Substitutions in a minibinder against acetylserotonin O-methyltransferase

The target was acetylserotonin O-methyltransferase from Sauria, possibly a single domain of it: MQRLLEACVGLKLLTLESKDGKDLYQNTDFTNLYLAKSSPKSQYYSMKFYSEVVYPSMQYLPDAVRKGKNQIPSIFGSASNKTFEIIYRSKEKLQTFSNFMNELWPVVGREVLSAFDLSQFPLICDLGGDFFKDPFPEADLYILARILHDWSDERCSQLLHKVYQACKPGGCVVIVEVLLDEDRRGPLAAHIYSLLMLLYTEGKERSTTEFNVLLCKAGFQEVELKKGSLFHIILGRK

The starting binder was: MIIDPDNITEEQLDELLDELRSELGGMGSPEGFLKSQEEYENLEPSDPDYEAKMVEFAQALGMFMSADDFDRLFG

Computed backbone of the complex, before any changes:
Amino acid sequence: MQRLLEACVGLKLLTLESKDGKDLYQNTDFTNLYLAKSSPKSQYYSMKFYSEVVYPSMQYLPDAVRKGKNQIPSIFGSASNKTFEIIYRSKEKLQTFSNFMNELWPVVGREVLSAFDLSQFPLICDLGGDFFKDPFPEADLYILARILHDWSDERCSQLLHKVYQACKPGGCVVIVEVLLDEDRRGPLAAHIYSLLMLLYTEGKERSTTEFNVLLCKAGFQEVELKKGSLFHIILGRK
Amino acid sequence: MIIDPDNITEEQLDELLDELRSELGGMGSPEGFLKSQEEYENLEPSDPDYEAKMVEFAQALGMFMSADDFDRLFG
Repeated sequence: MQRLLEACVGLKLLTLESKDGKDLYQNTDFTNLYLAKSSPKSQYYSMKFYSEVVYPSMQYLPDAVRKGKNQIPSIFGSASNKTFEIIYRSKEKLQTFSNFMNELWPVVGREVLSAFDLSQFPLICDLGGDFFKDPFPEADLYILARILHDWSDERCSQLLHKVYQACKPGGCVVIVEVLLDEDRRGPLAAHIYSLLMLLYTEGKERSTTEFNVLLCKAGFQEVELKKGSLFHIILGRK
Repeated sequence: MIIDPDNITEEQLDELLDELRSELGGMGSPEGFLKSQEEYENLEPSDPDYEAKMVEFAQALGMFMSADDFDRLFG
């Protein structure tokens, strides 16, 4: 335990104060804000997901590349290669995945709010649930945050077609994703995320041009890119 | 090395995967984590870039710290 506490001081996760020959450890402001489970800005479940799933799964990356297939059976010990079927079978896995997704939403929402004056959209639909089976409510704006990168071009086209049909005339769809450069030479982070999509999903990370093709096929026009810090925003208008 | 994606050899693929593992190891190390903290030290907590970078730090921490150790300390 002591070696772990000292390592956390070296990582600036804890501070150390010695009083009366006794060592006392406290969370740093960073730890209280971003790692402590109770914080509204916590990335507690994101850290755990990377430790428990993402990092161990990298051992299967060579097979995923060689076969061009996700490694869900090897990663989760399942006969199914469909991630959401496996997640929905386990109450624990469903909760962990949901908590991880919910931790990213404040970051996504901040980037969307920085990109748009949402007052121009009286009715906004943020997609969740089983969006391939469930009908969509009619709305002025649809937000697809970290959704399309899970799916093949065919499945993305199906989803965007459903959004287009439900979208009010003059409405918009907003895609929030990490983007590959148009020349496909970077950024390295987007390439790494795309390899992770190969491990767990049917999808990949995409360039703005690839999203433009998908949006135009669904009937959206006036495609715009607004750069964010972590996530980028691509808008299509009906 | 010049690689044709339609004619890649097993040896070429192994070399690429070894290079990828080396890059990932550097990104998810204690040294890489600390370097990232130094680069962002001057950002204000209210800056959108600050929170995005804190997500990256939490992810990087998960690549070298066990979830059990993390839960003992911060759970």

All structures and effects on binding here were a prediction model's estimates, presumably reasonable but never measured.

1. We began with p.Leu61Ala, in the binder's third helix, where leucine lay against target Leu13, Leu35 and Met47. Next to the starting binder, our first working design, the variant was predicted to bind worse, and it was dropped. It could not be placed reliably on the target. Alanine was probably too short to fill that hydrophobic patch.

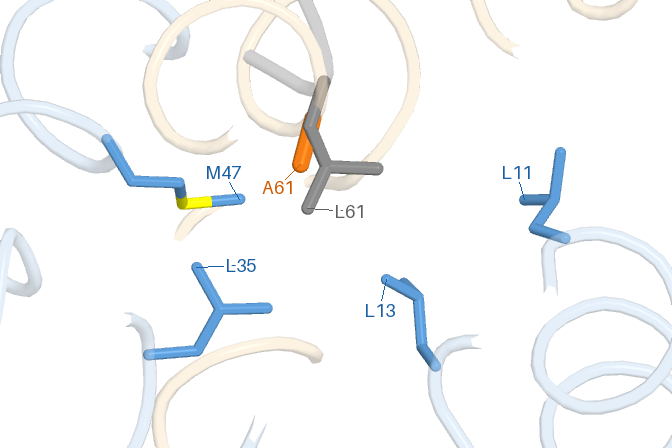
The p.Leu61Ala site, with the old side chain gray, the new one orange, and target Leu11, Leu13, Leu35 and Met47 blue. Only one of the repeated predictions is pictured each time, with dashes for its possible hydrogen bonds; the text goes by what most predictions agree on, which may be fewer bonds.

2. In the same helix came p.Met54Trp/p.Val55His/p.Gln59Tyr. Met54 had touched target Tyr34, Val55 target Leu230, and Gln59 target Tyr50, with a hydrogen bond to target Tyr193. Under these substitutions, interaction was expected to be strongly disfavoured, so the working design stood. No dependable binding mode emerged. Three larger side chains may have crowded the helix face, though none could be blamed individually.

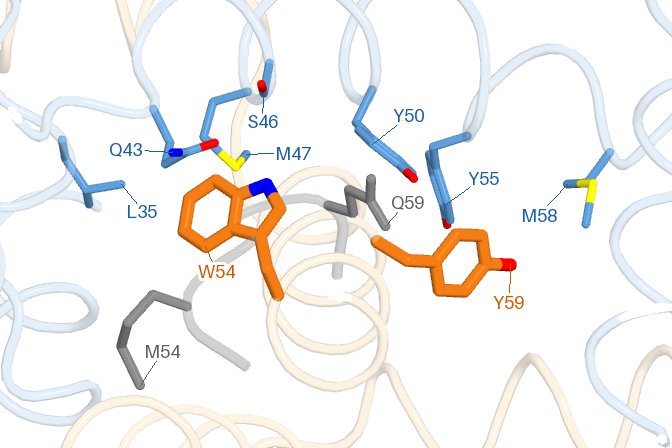
Substitutions p.Met54Trp/p.Gln59Tyr, with target residues including Gln43, Met47 and Tyr50.

3. At the binder's C-terminus, p.Gly75Tyr replaced a glycine that only grazed target Tyr44. The prediction placed it level with the working design, which we kept. The tyrosine rested on target Lys37 and Tyr44 and hydrogen-bonded to the former's backbone. Packing lost elsewhere may have offset those gains.

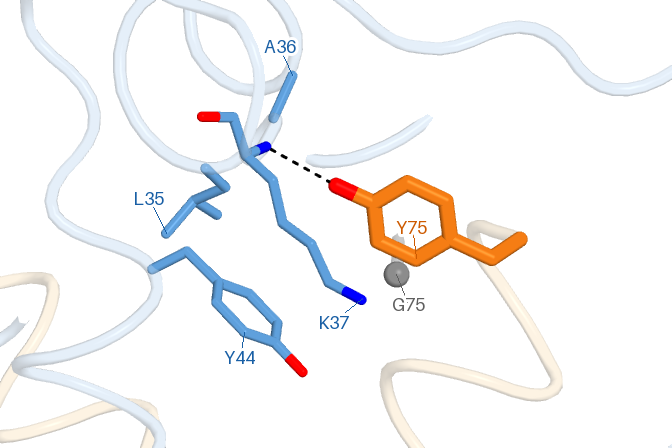
Substitution p.Gly75Tyr near target Lys37 and Tyr44, with the old binder laid onto the new pose.

4. Design p.Leu13Met/p.Phe64Val changed a first-helix leucine lying against target Arg66 and a third-helix phenylalanine against target Leu11. Its computed affinity was on par with the working design, and neither substitution was retained. Binder Met13 still reached target Arg66, while Val64 had no lasting partner, suggesting that the ring had been dispensable.

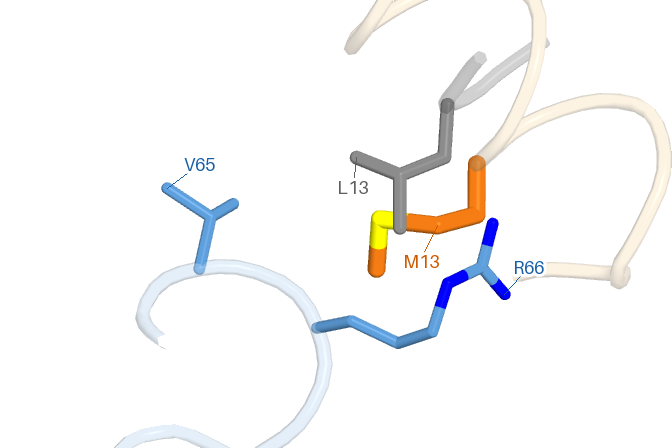
Substitution p.Leu13Met beside target Val65 and Arg66.

5. Next was p.Asp47Asn/p.Leu61Gly/p.Leu73Tyr. Asp47, in a binder loop, had no regular partner; Leu61 met target Leu13, Leu35 and Met47; and Leu73, in the fourth helix, met target Leu4. Compared with the working design, the variant was predicted to bind far worse and was discarded. Its placement was uncertain. Glycine removes the side chain and tends to destabilise helices, which fitted the alanine result at 61, although the other substitutions may have contributed.

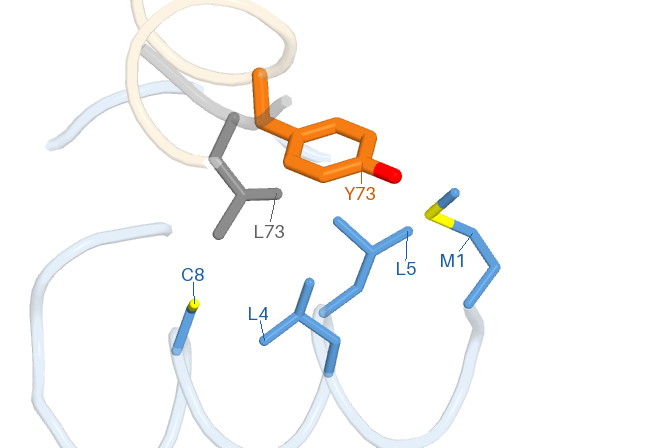
Substitution p.Leu73Tyr with target Met1, Leu4, Leu5 and Cys8.

6. With p.Pro48Asp, we changed a loop proline that just brushed target Ser229. Interaction was expected to be disfavoured, and the working design stayed. The model settled on no trustworthy arrangement, and so faint an original contact did not explain the decline.

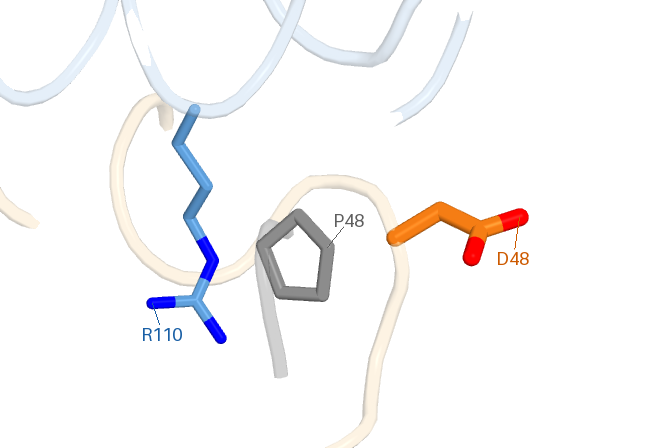
Substitution p.Pro48Asp near target Arg110, with the variant laid onto the earlier design's pose.

7. Design p.Gln59Trp/p.Phe70Val altered the glutamine at target Tyr50 and Tyr193, and a fourth-helix phenylalanine among target Leu35, Tyr44, Met47 and Lys48. The prediction placed it above the working design, which it replaced. Binder Trp59 hydrogen-bonded to target Gln43 and lay against target Tyr50 and Leu230, while Val70 kept all the phenylalanine's partners except Leu35. Either the broad indole or an easier fit at 70 could have been responsible.

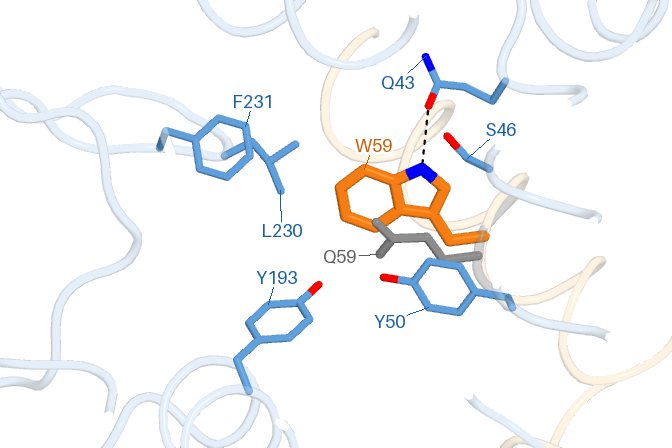
Substitution p.Gln59Trp among target Gln43, Tyr50, Tyr193 and Leu230.

8. In the third helix, p.Met54Val shortened a side chain now resting on target Phe30 and Tyr34. In silico, affinity improved over the working design, and valine was carried forward. It kept both aromatic partners, and binder Tyr50 also reached target Tyr34. A compact hydrophobic residue probably let this end of the helix settle more snugly.

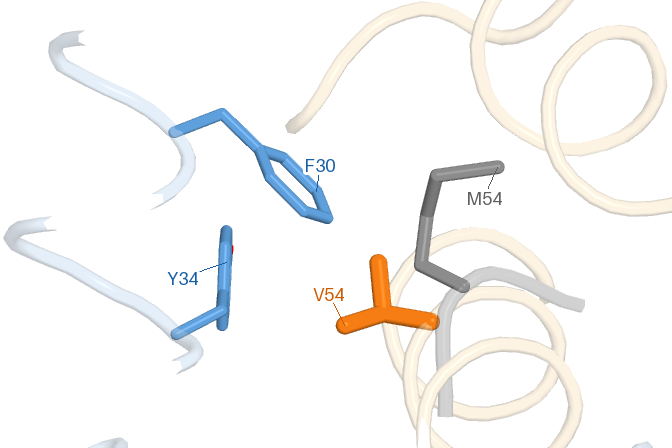
Substitution p.Met54Val beside target Phe30 and Tyr34.

9. One turn earlier, p.Glu51Asp shortened a glutamate that formed salt bridges with target Lys41 and Arg110. Next to the working design, the variant was predicted to bind about equally well, and glutamate stayed. Aspartate held only the bridge to target Arg110, so one charge pair apparently sufficed.

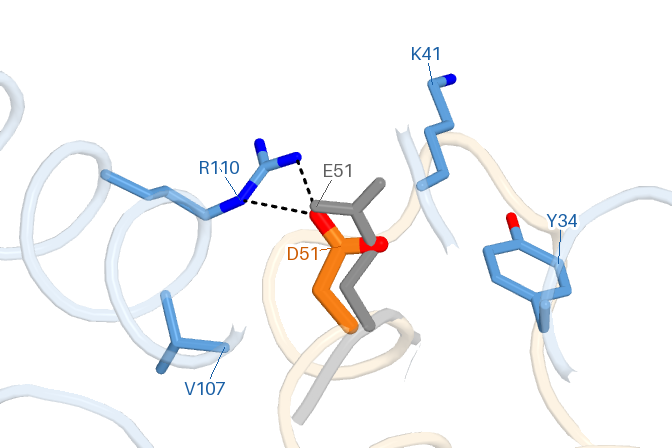
Substitution p.Glu51Asp with target Tyr34, Lys41, Val107 and Arg110.

10. In the first helix came p.Arg21Leu/p.Gly25Tyr. Arg21 had scarcely reached target Pro62, and Gly25 had no consistent contact. Under this pair, interaction was expected to be favoured, and both entered the working design. Leu21 nestled against target Met58, Leu61 and Pro62. Tyr25 covered target Tyr55 and Met58 and hydrogen-bonded to the target backbone at Tyr55 and Gln59. Together they probably buried more hydrophobic surface, though their shares were not separated.

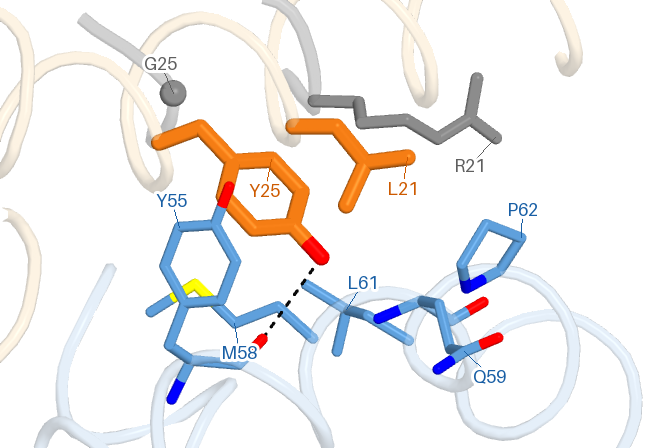
Substitutions p.Arg21Leu/p.Gly25Tyr with target Tyr55, Met58, Gln59, Leu61 and Pro62.

11. Design p.Asp49Asn/p.Tyr50Arg changed the start of the third helix, where Asp49 hydrogen-bonded to target Ser229 and binder Tyr50 leaned on target Tyr34. The prediction placed it below the working design, and it was set aside. Neither new side chain held on to the target. Losing those contacts was a plausible cause, as was a more positive charge near target Lys41 and Arg110.

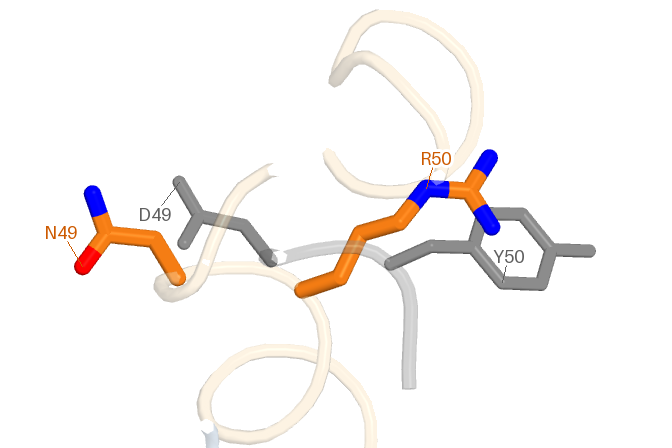
Substitutions p.Asp49Asn/p.Tyr50Arg, with the old binder laid onto the new pose and no target residue near enough to draw.

12. In the fourth helix, p.Arg72Glu reversed the charge of a residue touching target Met1. Computed affinity was on par with the working design, so arginine remained. Glutamate made the same contact, suggesting that charge mattered little there.

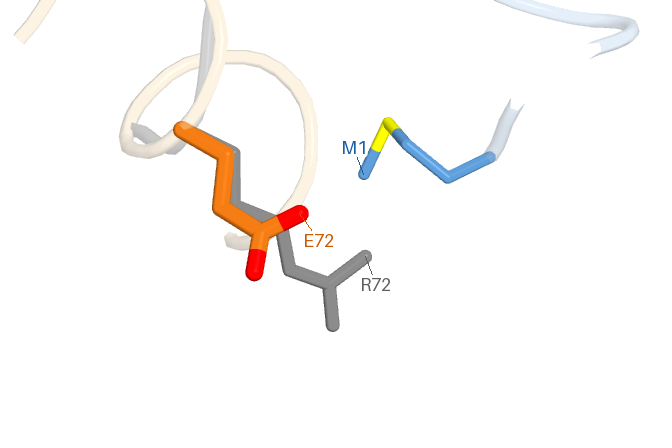
Substitution p.Arg72Glu beside target Met1.

13. Design p.Tyr40Asn/p.Trp59Tyr changed a second-helix tyrosine on target Phe30 and the tryptophan on target Tyr50, Tyr193 and Leu230. Beside the working design, it was predicted to bind worse and was not kept. Asn40 had no stable partner, while Tyr59 touched target Ser46, Tyr50 and Tyr193 but missed Leu230. Lost aromatic packing at 40, a poorer fit at 59, or both could have accounted for this.

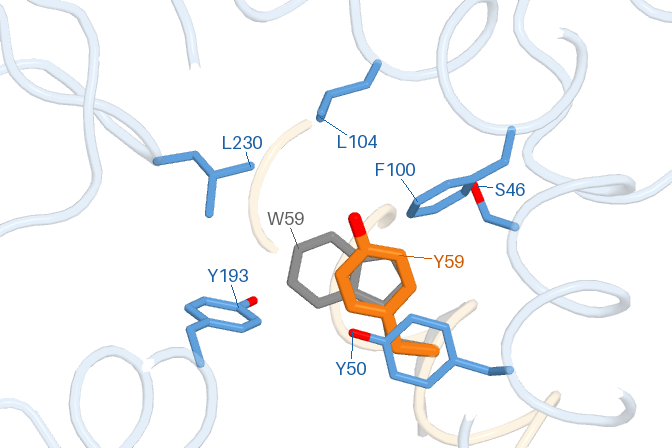
Substitution p.Trp59Tyr among target Ser46, Tyr50, Tyr193 and Leu230.

14. With p.Leu21Met/p.Pro48Tyr, we changed the leucine on target Met58, Leu61 and Pro62, and the loop proline that skimmed target Arg110 and Ser229. Interaction was expected to be essentially unaffected, and the working design stood. Met21 kept the leucine's partners, and Tyr48 lay against target Ser114 and Ser229. Position 21 seemed to accept either hydrophobic chain, and proline did not appear essential at 48.

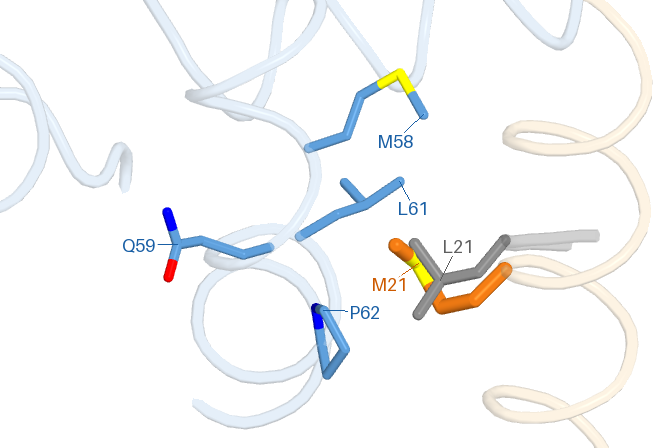
Substitution p.Leu21Met with target Met58, Gln59, Leu61 and Pro62.

15. Then came p.Phe33Val/p.Phe57Met/p.Trp59Gln. Phe33, in the second helix, had touched target Leu11; in the third, Phe57 met target Leu13 and Phe30, and Trp59 met target Tyr50, Tyr193 and Leu230. The prediction placed the variant above the working design, and all three substitutions were kept. Val33 retained its partner, Met57 had no persistent one, and Gln59 hydrogen-bonded to both target tyrosines. Binder Leu34 and Leu61 regained target Leu11 and Leu13, respectively. Shedding bulky rings may have let neighbours seat better, but no single substitution could be credited.

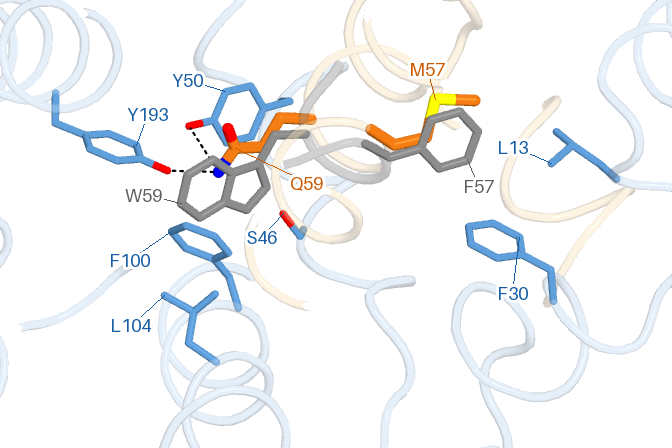
Substitutions p.Phe57Met/p.Trp59Gln with target residues including Leu13, Phe30, Tyr50 and Tyr193.

16. Design p.Gln37Met/p.Phe74Arg changed a second-helix glutamine hydrogen-bonded to the backbone of target Leu11. It also replaced a fourth-helix phenylalanine that sat against target Thr31, Leu35 and Met47 and shared a backbone hydrogen bond with target Lys37. In silico, affinity declined sharply relative to the working design, which we retained. Met37 touched target Lys12 and Phe30, and Arg74 only target Ala36. The likely costs were the lost hydrogen bonds and a charged group ill suited to the ring's hydrophobic site.

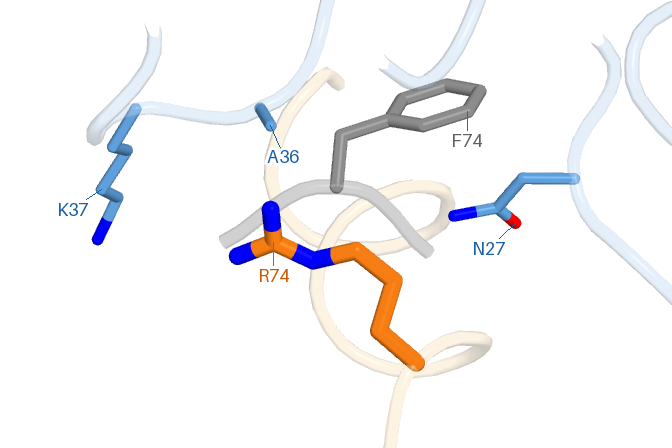
Substitution p.Phe74Arg near target Asn27, Ala36 and Lys37, with the old binder laid onto the new pose.

17. Design p.Asp14Lys/p.Met63Val/p.Asp71Val spanned the first, third and fourth helices. Asp14 had formed a salt bridge with target Arg66, and Met63 had lain across target Tyr50, Tyr55 and Met58. Asp71 had paired with target Lys48 and hydrogen-bonded to target Tyr44. Next to the working design, the variant was predicted to bind far worse and was dropped. Lys14 found no lasting partner, Val63 kept only target Tyr55, and Val71 merely touched target Tyr44. Broken charge pairs and reduced packing were both plausible causes.

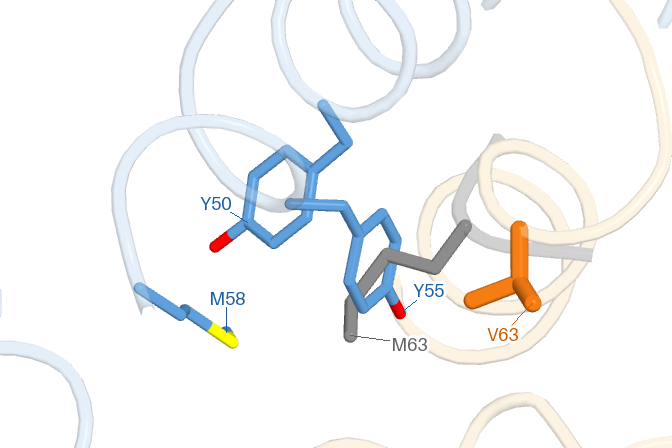
Substitution p.Met63Val with target Tyr50, Tyr55 and Met58.

Design 15 ranked highest, with predicted binding far better than the start. It carried p.Arg21Leu/p.Gly25Tyr/p.Phe33Val/p.Met54Val/p.Phe57Met/p.Phe70Val, with glutamine back at 59, and its sequence was: MIIDPDNITEEQLDELLDELLSELYGMGSPEGVLKSQEEYENLEPSDPDYEAKVVEMAQALGMFMSADDVDRLFG

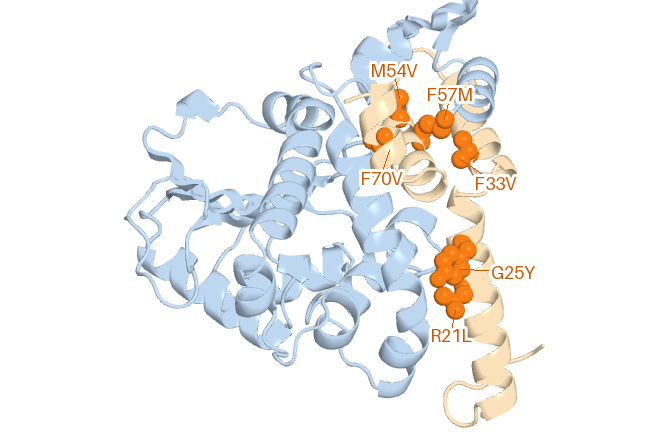
The whole final complex, with the target pale blue, the binder pale orange and side chains differing from the start as orange spheres.

Overall, the predictions favoured hydrophobic side chains sized to their sites. These included binder Leu61 against target Leu13, Leu35 and Met47, and a compact Val54 against target Phe30 and Tyr34. Evidence from combined substitutions supported leucine or methionine at binder position 21, tyrosine at 25 and methionine at 63, all around target Tyr55 to Pro62. It likewise supported aromatic rings at binder positions 40, 50 and 74.

Around that packing, the predictions favoured matched polar groups: acidic residues at binder positions 14, 51 and 71, facing target Arg66, Arg110 and Lys48, and glutamine at 37 for the backbone of target Leu11. At binder position 59, facing target Tyr50 and Tyr193, glutamine and tryptophan each appeared in an improved design, whereas tyrosine appeared only in poorer ones, always alongside other changes. Binder positions 13, 64, 72 and 75 tolerated what was tried. The predictions argued against shrinking binder Leu61 or placing aspartate at 48. With less certainty about the individual culprits, they also argued against crowding the third helix, removing the acids at 14 and 71, or putting arginine at 50 or 74.